# Reading a nanobody interface on V-type ATP synthase subunit F, from V101→S to V101→M

The surface in question is a patch on subunit F of a bacterial V-type ATP synthase, a rotary enzyme that couples ATP chemistry to ion movement across a membrane. Three stretches of the target build the patch. One helical stretch offers E51, F54, K55, E58, I61 and Q62. A strand, A71 to L75, forms a greasy floor. A second helical stretch brings R88, I92, R95, A96, S99 and E100, a mixture of charge, polarity and small hydrophobic faces.

Target sequence: MFNIAIIGDKDTIWPFKAFGFAVYPLKDINDANEMLKGMLNKNYSIIFVTEDVFKQCEQQIQEIQSLPLPAIVILPNNQGSQGIGQGRLQQILRRAVGSEIGQGT

The binder is a nanobody, a single antibody domain, numbered here straight along its chain rather than by an antibody scheme.

Starting nanobody sequence: QVQLVESGGGSVQAGGSLRLSCAASGNTSSIYSMGWFRQGPGKEREGVASIWLSGGSTYYTDSVKGRFTISQDNAKNTIYLQMNSLKPEDTAMYFCAGGPVFIVGNYDPGLYDYWGRGTQVTVSS

Predicted structure:
């Protein structure tokens, strides 16, 4: 629906299909660079990435960071002592959708 | 609740240096990243540099790479922007921002929760 995508582990990202995001689940973090490369060809304005995807893909992300799109947004993981809850993650993503729509109008 | 306070702005000749500081106080547990934006005369606010507080990764806009360095002191909830080789085009109000995500690329201010009042940097030729 909107040109917003999210890539990461299925358990973290799958619920956001209901928000209209293009959802890119990974089974193997070693596939992250190839998957992100394909996503960059699809004209997304925002790509949300989980922390482990960012660490795996940091060189690729740095190579495209000067482009006007997409913005790469790194999400806190939702596991362990440093994680955020799924509810807060939903709030962050809703704000990104709302901000994109508000700026577009 | 959360307060961001910038300091270190001022006037300097081209080629000079300044170091900005931004201290976060209050309930800072929701701050995942911090960064610097700037707004020059007649220009839109633009992202300058940002840092992922827990992970240490940084991002810089192209016009400042190699000249500016963002750093942090996690014990003090403070970030710094070391600005070297300053140019007149760096003249702007510099704002500290904090938010729940780390953003690389074309910054969206709407994803930042907390903003400082700004500190002026003026670079004369």

Its CDR3 loop covers most of the patch. V101, F102, I103 and V104 lie over the strand and its surroundings, with F102 and V104 also pairing backbone to backbone with the target's I74 and I72. Further along, D108, G110, L111 and D113 meet the second helical stretch. CDR2, with W52, S57 and Y59, covers the first, and Y32 of CDR1 reaches E51 and P76.

Every structure and every binding change below is a computer model's prediction, not an observation. Each variant is compared with the current lead, which at first is the starting nanobody.

## V101→S

V101, in CDR3, rests against the target's V73 and I92, both hydrophobic. The replacement is a small, polar serine. For binding to the target, is the V101→S variant an upgrade or a downgrade?

Prediction: A downgrade. S101 makes only faint contact with V73, I74 and I92. New hydrogen bonds appear elsewhere, from S54 to E51 and from N106 to E100, yet they don't rescue the variant. Probably a short polar side chain gives too little hydrophobic contact here. The lead is unchanged.

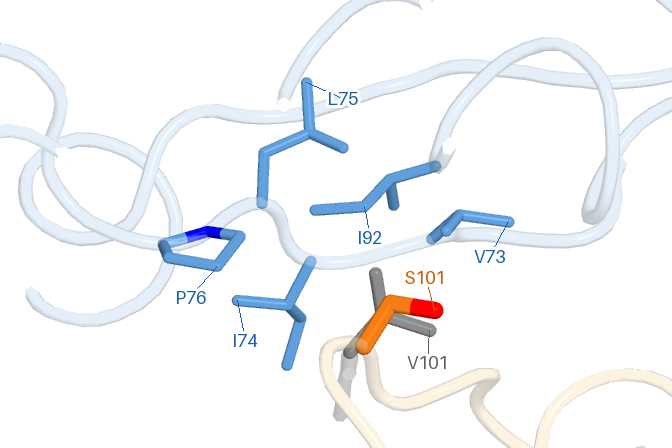
V101→S with the target's V73, I74, L75, P76 and I92; the old side chain is gray, the new one orange and the target's residues blue. These views use one predicted model apiece and draw its polar contacts as dashes; the text follows the consensus of the predictions, so the two can differ.

## F102→M

F102, the next CDR3 residue, lies against the target's F54 and I74, and its backbone pairs with that of I74. Methionine is also hydrophobic, but flexible and not aromatic. Would ordering F102→M give a better binder than the current lead?

Prediction: No, an equivalent binder. M102 keeps both side-chain neighbors and the backbone pairing. Methionine is probably long and greasy enough to stand in for the ring. With no predicted gain, F102 stays.

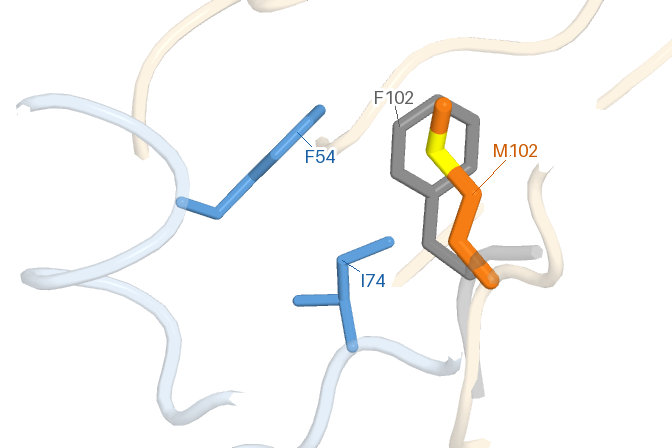
F102→M beside the target's F54 and I74.

## F102→I

The same phenylalanine, with the same contacts to F54 and I74, now gives way to isoleucine, which is hydrophobic but shorter and branched. What is F102→I likely to do to binding?

Prediction: Likely diminish it. The model doesn't settle on a trustworthy placement for this variant, so its contacts can't explain the drop. A loss of reach compared with phenylalanine or methionine is one possibility. F102 remains in the lead.

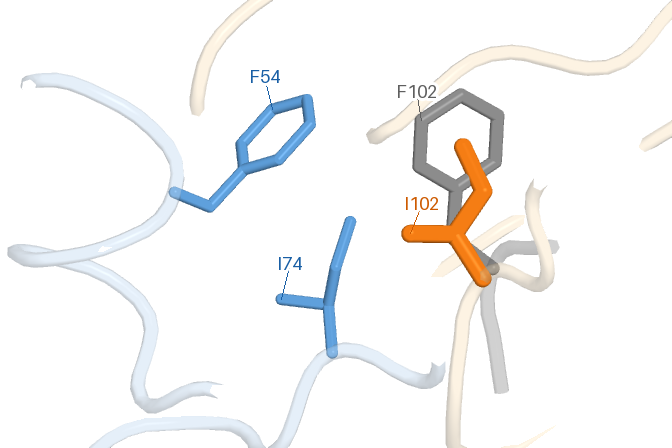
F102→I beside the target's F54 and I74.

## V101→E

Back at V101, which touches V73 and I92, the replacement is glutamate, longer and negatively charged. The target's positively charged R88 is nearby. Is the V101→E variant an upgrade or a downgrade?

Prediction: A downgrade. E101 does form a salt bridge with R88 and still touches I92, but the whole binding pose shifts. D108 picks up a salt bridge with R95, while D113 loses its own and G110 loses its backbone hydrogen bond to the same arginine. The new charge pairing apparently doesn't repay the lost valine contact and the rearrangement. V101 stays.

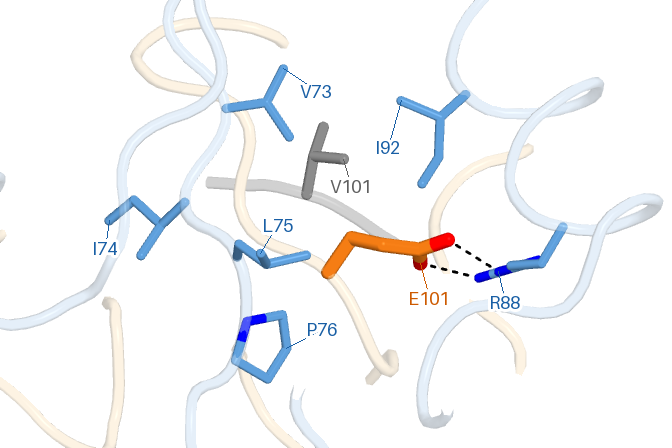
V101→E with the target's V73, I74, L75, P76, R88 and I92.

## G55→L

G55 sits in CDR2, near the first helical stretch, and has no steady contact with the target. Leucine would give this bare position a hydrophobic side chain. Would ordering G55→L give a better binder than the current lead?

Prediction: Yes, a better binder. L55 settles against the target's F54 and K55, and W52 and S54 each gain a hydrogen bond to E51. The likely reason is added hydrophobic contact with F54. G55→L is carried forward, and the variant becomes the current lead.

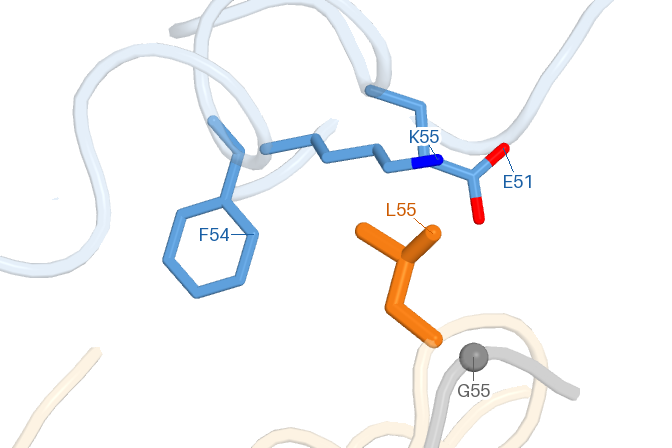
G55→L beside the target's E51, F54 and K55.

## D113→N

D113, at the far end of CDR3, forms a salt bridge with the target's R95. Asparagine is nearly the same size but carries no charge. What is D113→N likely to do to binding?

Prediction: Likely diminish it. N113 still hydrogen-bonds to R95, but the salt bridge is gone. Since the two side chains are so alike in size, the missing negative charge is the likely cause. D113 is kept.

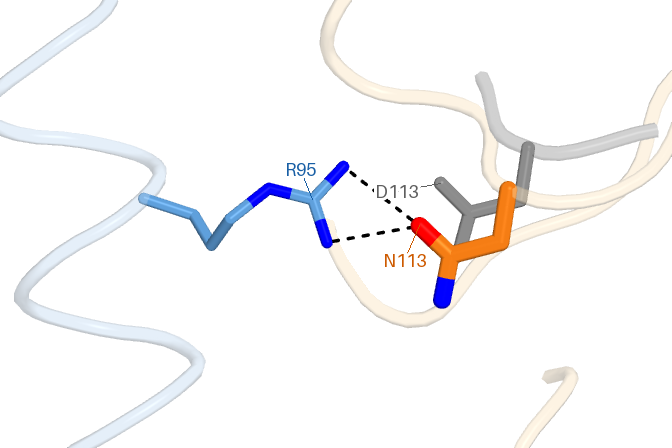
D113→N facing the target's R95.

## D113→S

Here the same aspartate, again in its salt bridge with R95, is replaced by serine, which is neutral and also smaller. Is the D113→S variant an upgrade or a downgrade?

Prediction: A downgrade. S113 also manages a hydrogen bond to R95, and again that isn't enough. As with asparagine, a neutral partner probably serves this arginine less well than a charged one. The lead keeps D113.

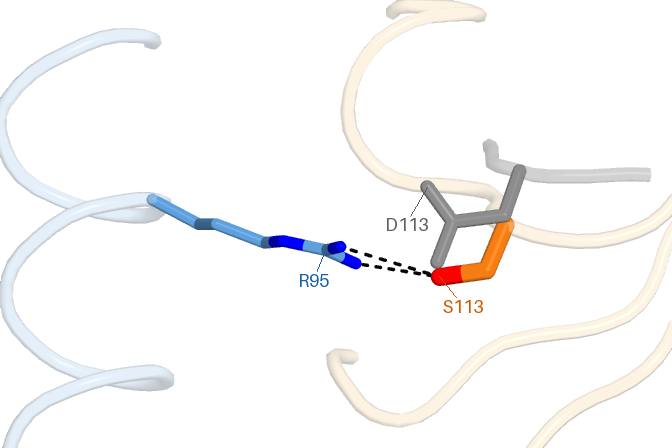
D113→S facing the target's R95.

## S54→I

S54, next to the new L55 in CDR2, hydrogen-bonds to the target's E51. Isoleucine is larger and hydrophobic, with no side-chain group that can hydrogen-bond. Would ordering S54→I give a better binder than the current lead?

Prediction: No, a worse binder. I54 leans against E51 without bonding to it, and W52 loses its hydrogen bond to E51 as well. A hydrophobic side chain is probably a poor partner for a charged glutamate. S54 stays.

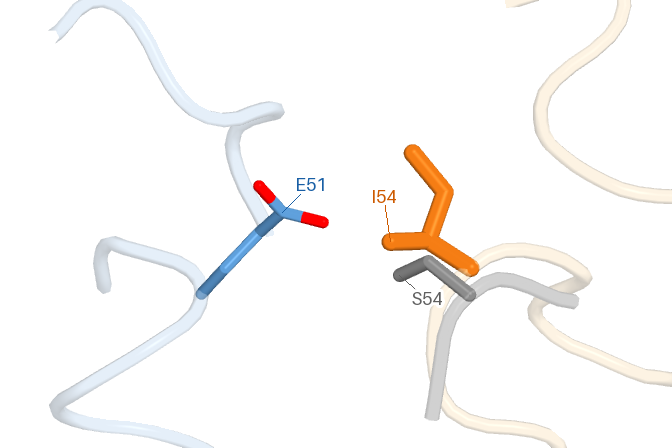
S54→I beside the target's E51.

## I103→K

In the current lead, I103 of CDR3 touches A71, V73, A96 and E100 of the target. Lysine brings a long chain and a positive charge, with E100 close by. What is I103→K likely to do to binding?

Prediction: Likely diminish it. K103 gains a salt bridge with E100 but gives up A71, V73 and A96. Small adjustments at W52, V101 and V104 don't make up the difference. The charge pair probably costs more hydrophobic contact than it is worth. I103 is retained.

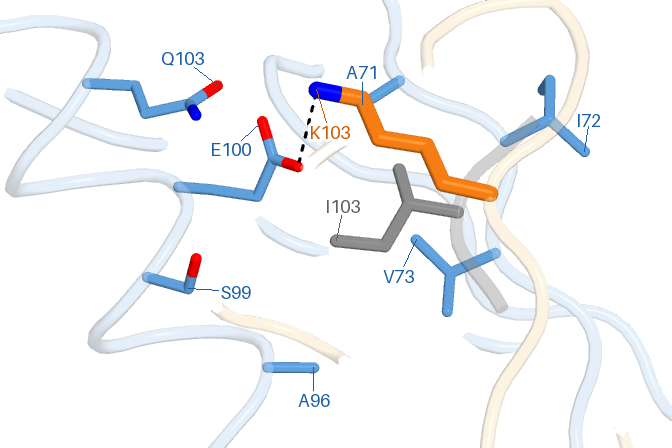
I103→K among the target's A71, I72, V73, A96, S99, E100 and Q103.

## L55→F

L55, the leucine already carried forward, rests on the target's F54 and K55. Phenylalanine is larger and aromatic. Is the L55→F variant an upgrade or a downgrade?

Prediction: Neither; a sideways move. F55 keeps F54 and K55 and adds contact with E51, but the extra touch brings no predicted benefit. The position seems to accept either hydrophobic side chain. L55 stays in the lead.

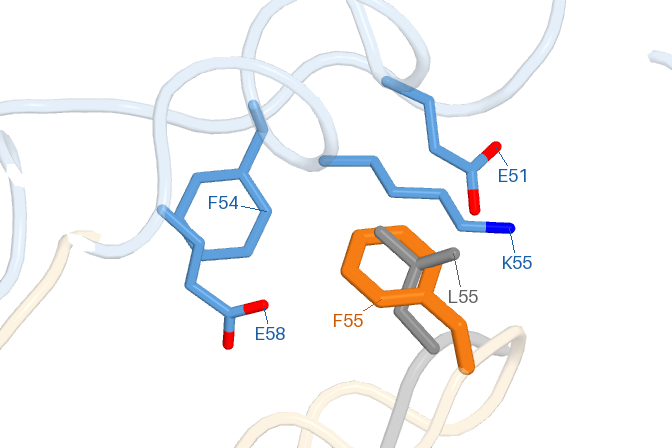
L55→F with the target's E51, F54, K55 and E58.

## L111→F

L111, late in CDR3, sits against the target's S99. The replacement, phenylalanine, is bulkier. Would ordering L111→F give a better binder than the current lead?

Prediction: No, a worse binder. F111 touches A96 instead of S99, and neighboring contacts change: V101 trades R95 for V73, I103 loses A96 and V104 loses I72. The larger ring probably disturbs a snug part of the loop. L111 is kept.

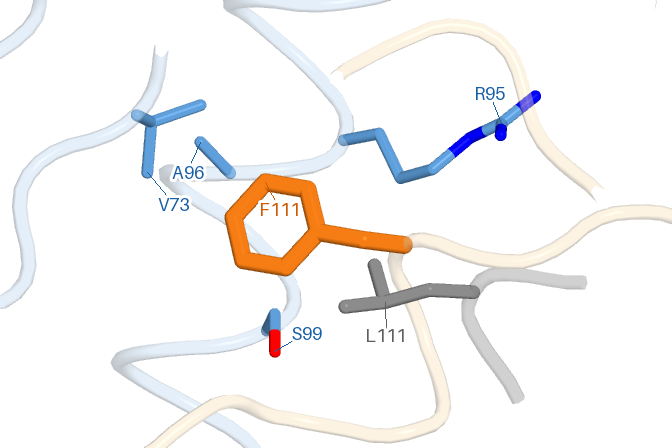
L111→F near the target's V73, R95, A96 and S99.

## I103→Y

I103 again starts from contacts with A71, V73, A96 and E100. Tyrosine is much larger, and its hydroxyl can hydrogen-bond. What is I103→Y likely to do to binding?

Prediction: Likely diminish it, and by a large margin. Y103 holds on to V73 and E100 and adds a hydrogen bond to E100, but loses A71 and A96. D113 now forms a salt bridge with R88, and V101 lets go of R95. The ring is probably too big for this site. I103 stays.

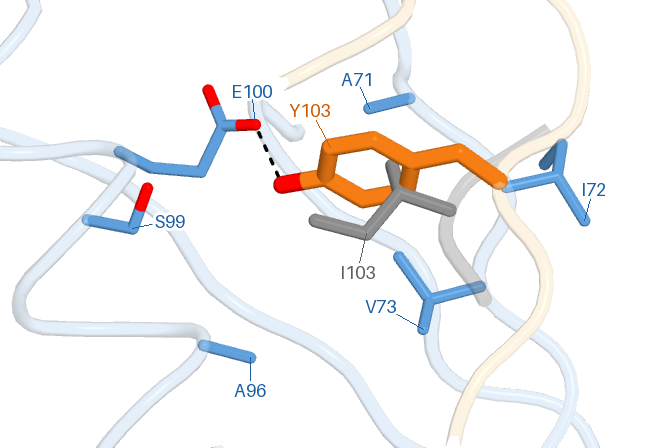
I103→Y among the target's A71, I72, V73, A96, S99 and E100.

## L111→T

L111, with its contact to S99, is now replaced by threonine, which is smaller and partly polar. Is the L111→T variant an upgrade or a downgrade?

Prediction: A downgrade. T111 makes only weak contact with R95 and S99, while V101 loses I92 and I103 loses A96. Here the likely trouble is too little hydrophobic bulk, the opposite of the phenylalanine case. L111 remains.

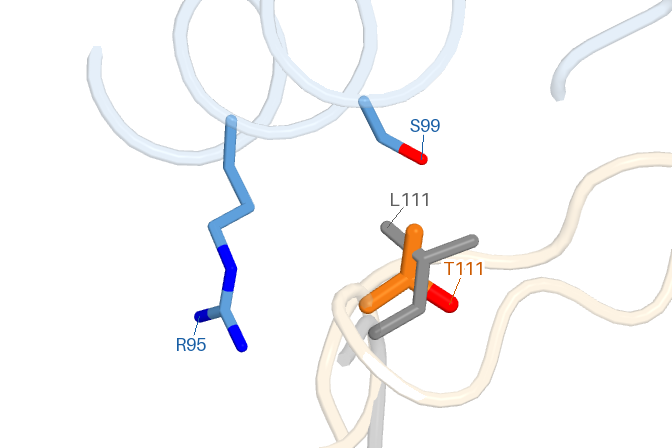
L111→T near the target's R95 and S99.

## W52→Y

W52, in CDR2, hydrogen-bonds to the target's E51 and also touches I74 and P76. Tyrosine is smaller but still aromatic, and can still hydrogen-bond. Would ordering W52→Y give a better binder than the current lead?

Prediction: Yes, a better binder. Y52 keeps the hydrogen bond to E51 and the contact with I74, and gives up P76. V104 gains contact with F54. The contacts alone don't clearly explain the improvement; a smaller ring may simply fit better. W52→Y joins G55→L in the current lead.

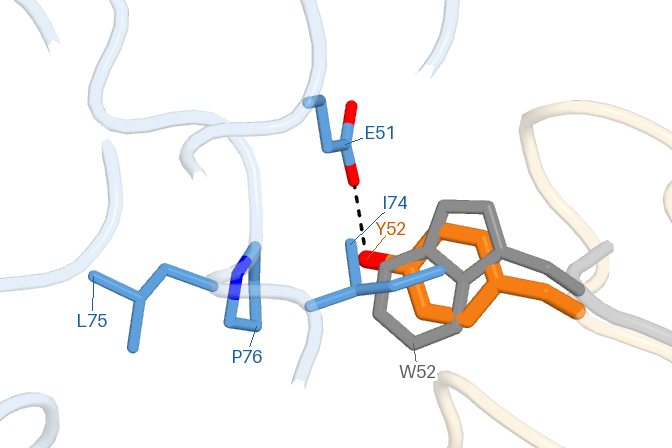
W52→Y beside the target's E51, I74, L75 and P76.

## I103→L

In this new lead, I103 touches V73 and A96. Leucine has the same number of atoms and the same greasiness, but branches at a different point. What is I103→L likely to do to binding?

Prediction: Likely diminish it. L103 keeps V73 but loses A96. V104 also loses F54, and N106 its hydrogen bond to E100. With size and polarity matched, side-chain shape is the likely culprit. I103 stays.

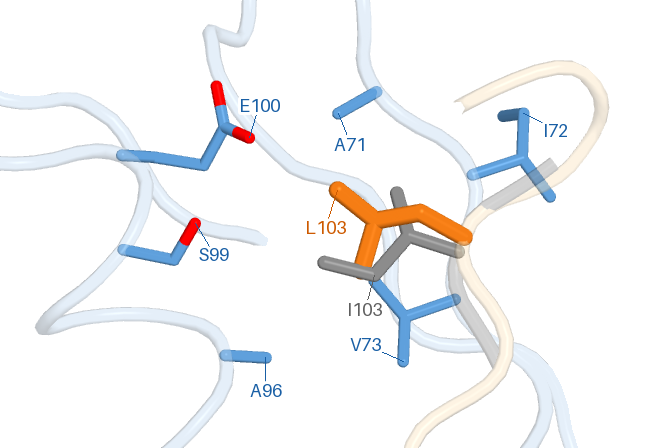
I103→L among the target's A71, I72, V73, A96, S99 and E100.

## D108→A

D108, in CDR3, hydrogen-bonds to the target's S99. Alanine is small and has no side-chain group able to do so. Is the D108→A variant an upgrade or a downgrade?

Prediction: A downgrade, and a large one. A108 hardly meets S99. V101 exchanges R95 and A96 for V73, and I103 loses A96, while F102 gains F54 and L111 gains R95. Losing the polar link probably matters, though the reshuffled neighbors may contribute. D108 is kept.

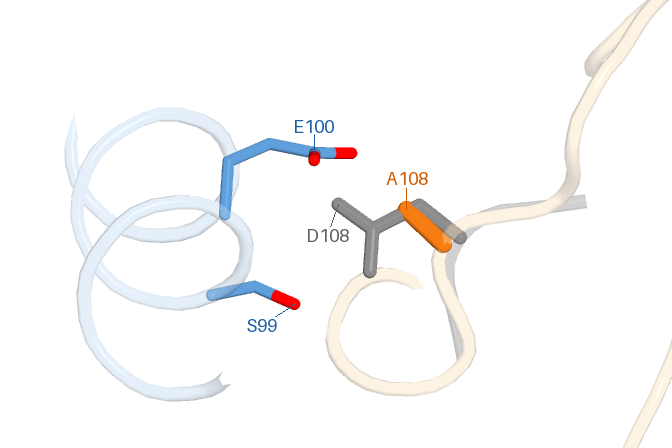
D108→A near the target's S99 and E100, with the old binder laid onto the new pose.

## T58→D

T58, toward the end of CDR2, has only a marginal contact with the target's Q62. Aspartate adds a negative charge. Would ordering T58→D give a better binder than the current lead?

Prediction: No, an equivalent binder. D58 has no steady contact with the target at all. A side chain that meets so little of the target probably has little influence on binding. T58 stays.

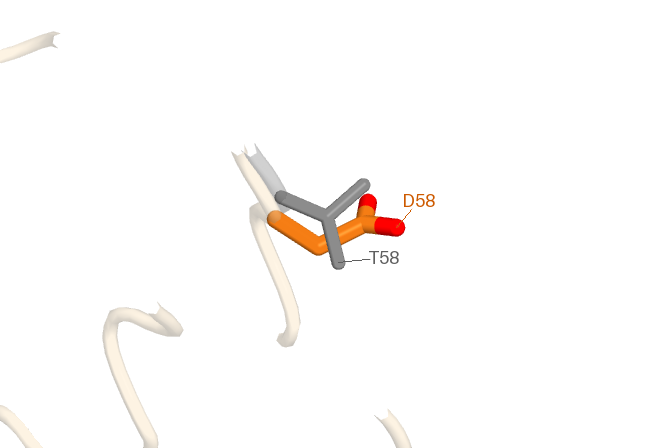
T58→D, where no target residue is close enough to be drawn.

## F102→L

In the current lead, F102 touches the target's I74 and pairs with it backbone to backbone. Leucine is hydrophobic but shorter, and lacks the ring. What is F102→L likely to do to binding?

Prediction: Likely diminish it. The backbone pairing survives, but L102 loses the side-chain contact with I74, and V101 lets go of R95 and A96. The shorter chain probably fills the space less well. F102 is retained.

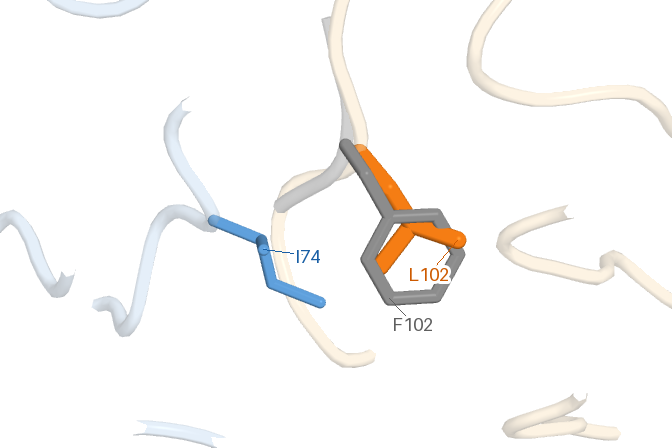
F102→L beside the target's I74.

## V101→M

V101 now touches I92, R95 and A96 of the target. Methionine is hydrophobic too, but longer and more flexible. Is the V101→M variant an upgrade or a downgrade?

Prediction: A downgrade. M101 touches the same three residues, so its own contacts don't explain the result. The one recorded loss is N106's hydrogen bond to E100. The extra length may be awkward here, but that is a tentative reading. V101 stays.

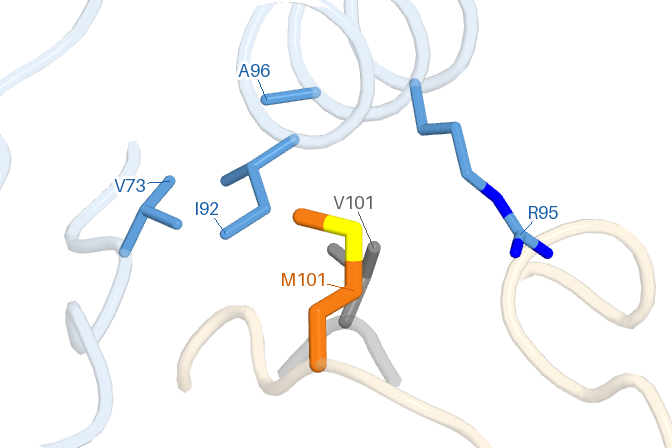
V101→M with the target's V73, I92, R95 and A96.

## The best design: G55→L with W52→Y

The overall best is the starting nanobody with two replacements, G55→L and W52→Y, both in CDR2. It is predicted to bind far better than the start, and the model is confident of its interface.

Best nanobody sequence: QVQLVESGGGSVQAGGSLRLSCAASGNTSSIYSMGWFRQGPGKEREGVASIYLSLGSTYYTDSVKGRFTISQDNAKNTIYLQMNSLKPEDTAMYFCAGGPVFIVGNYDPGLYDYWGRGTQVTVSS

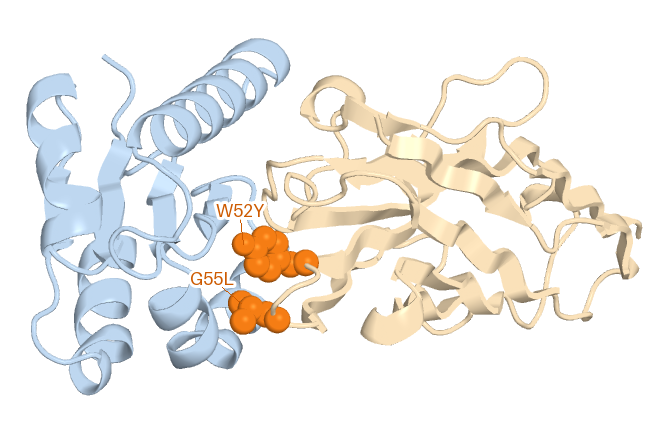
The whole complex, target in pale blue and binder in pale orange, with the side chains that differ from the start, Y52 and L55, as orange spheres.

## What this target wants from a binder

The predictions favor a CDR3 with a hydrophobic center fitted closely to the target's strand and second helical stretch. At 101 they favor valine over a small polar, a charged or a longer hydrophobic side chain. At 102 they favor phenylalanine, with methionine about as good when tried in the starting design, while the shorter isoleucine and leucine do worse. At 103 isoleucine stands out: lysine, leucine and especially tyrosine all lose contact with A96. Leucine suits 111, where both a larger ring and a smaller, partly polar side chain are predicted to cost binding.

Around that center, the target rewards well-placed polar groups. R95 appears to want a negative charge, as D113 provides; neutral stand-ins keep a hydrogen bond and still fall short. D108, facing S99, looks especially costly to replace with alanine.

On the CDR2 side, E51 favors hydrogen-bonding partners such as Y52 and S54, and F54 favors a hydrophobic neighbor at 55, where leucine and phenylalanine are predicted to be equivalent. Position 58 seems to matter little, at least for aspartate.

The thing to avoid is trading fitted hydrophobic contact for a new charge pair or hydrogen bond. E101 and K103 each gain a salt bridge, Y103 gains a hydrogen bond, and all three are predicted to bind worse.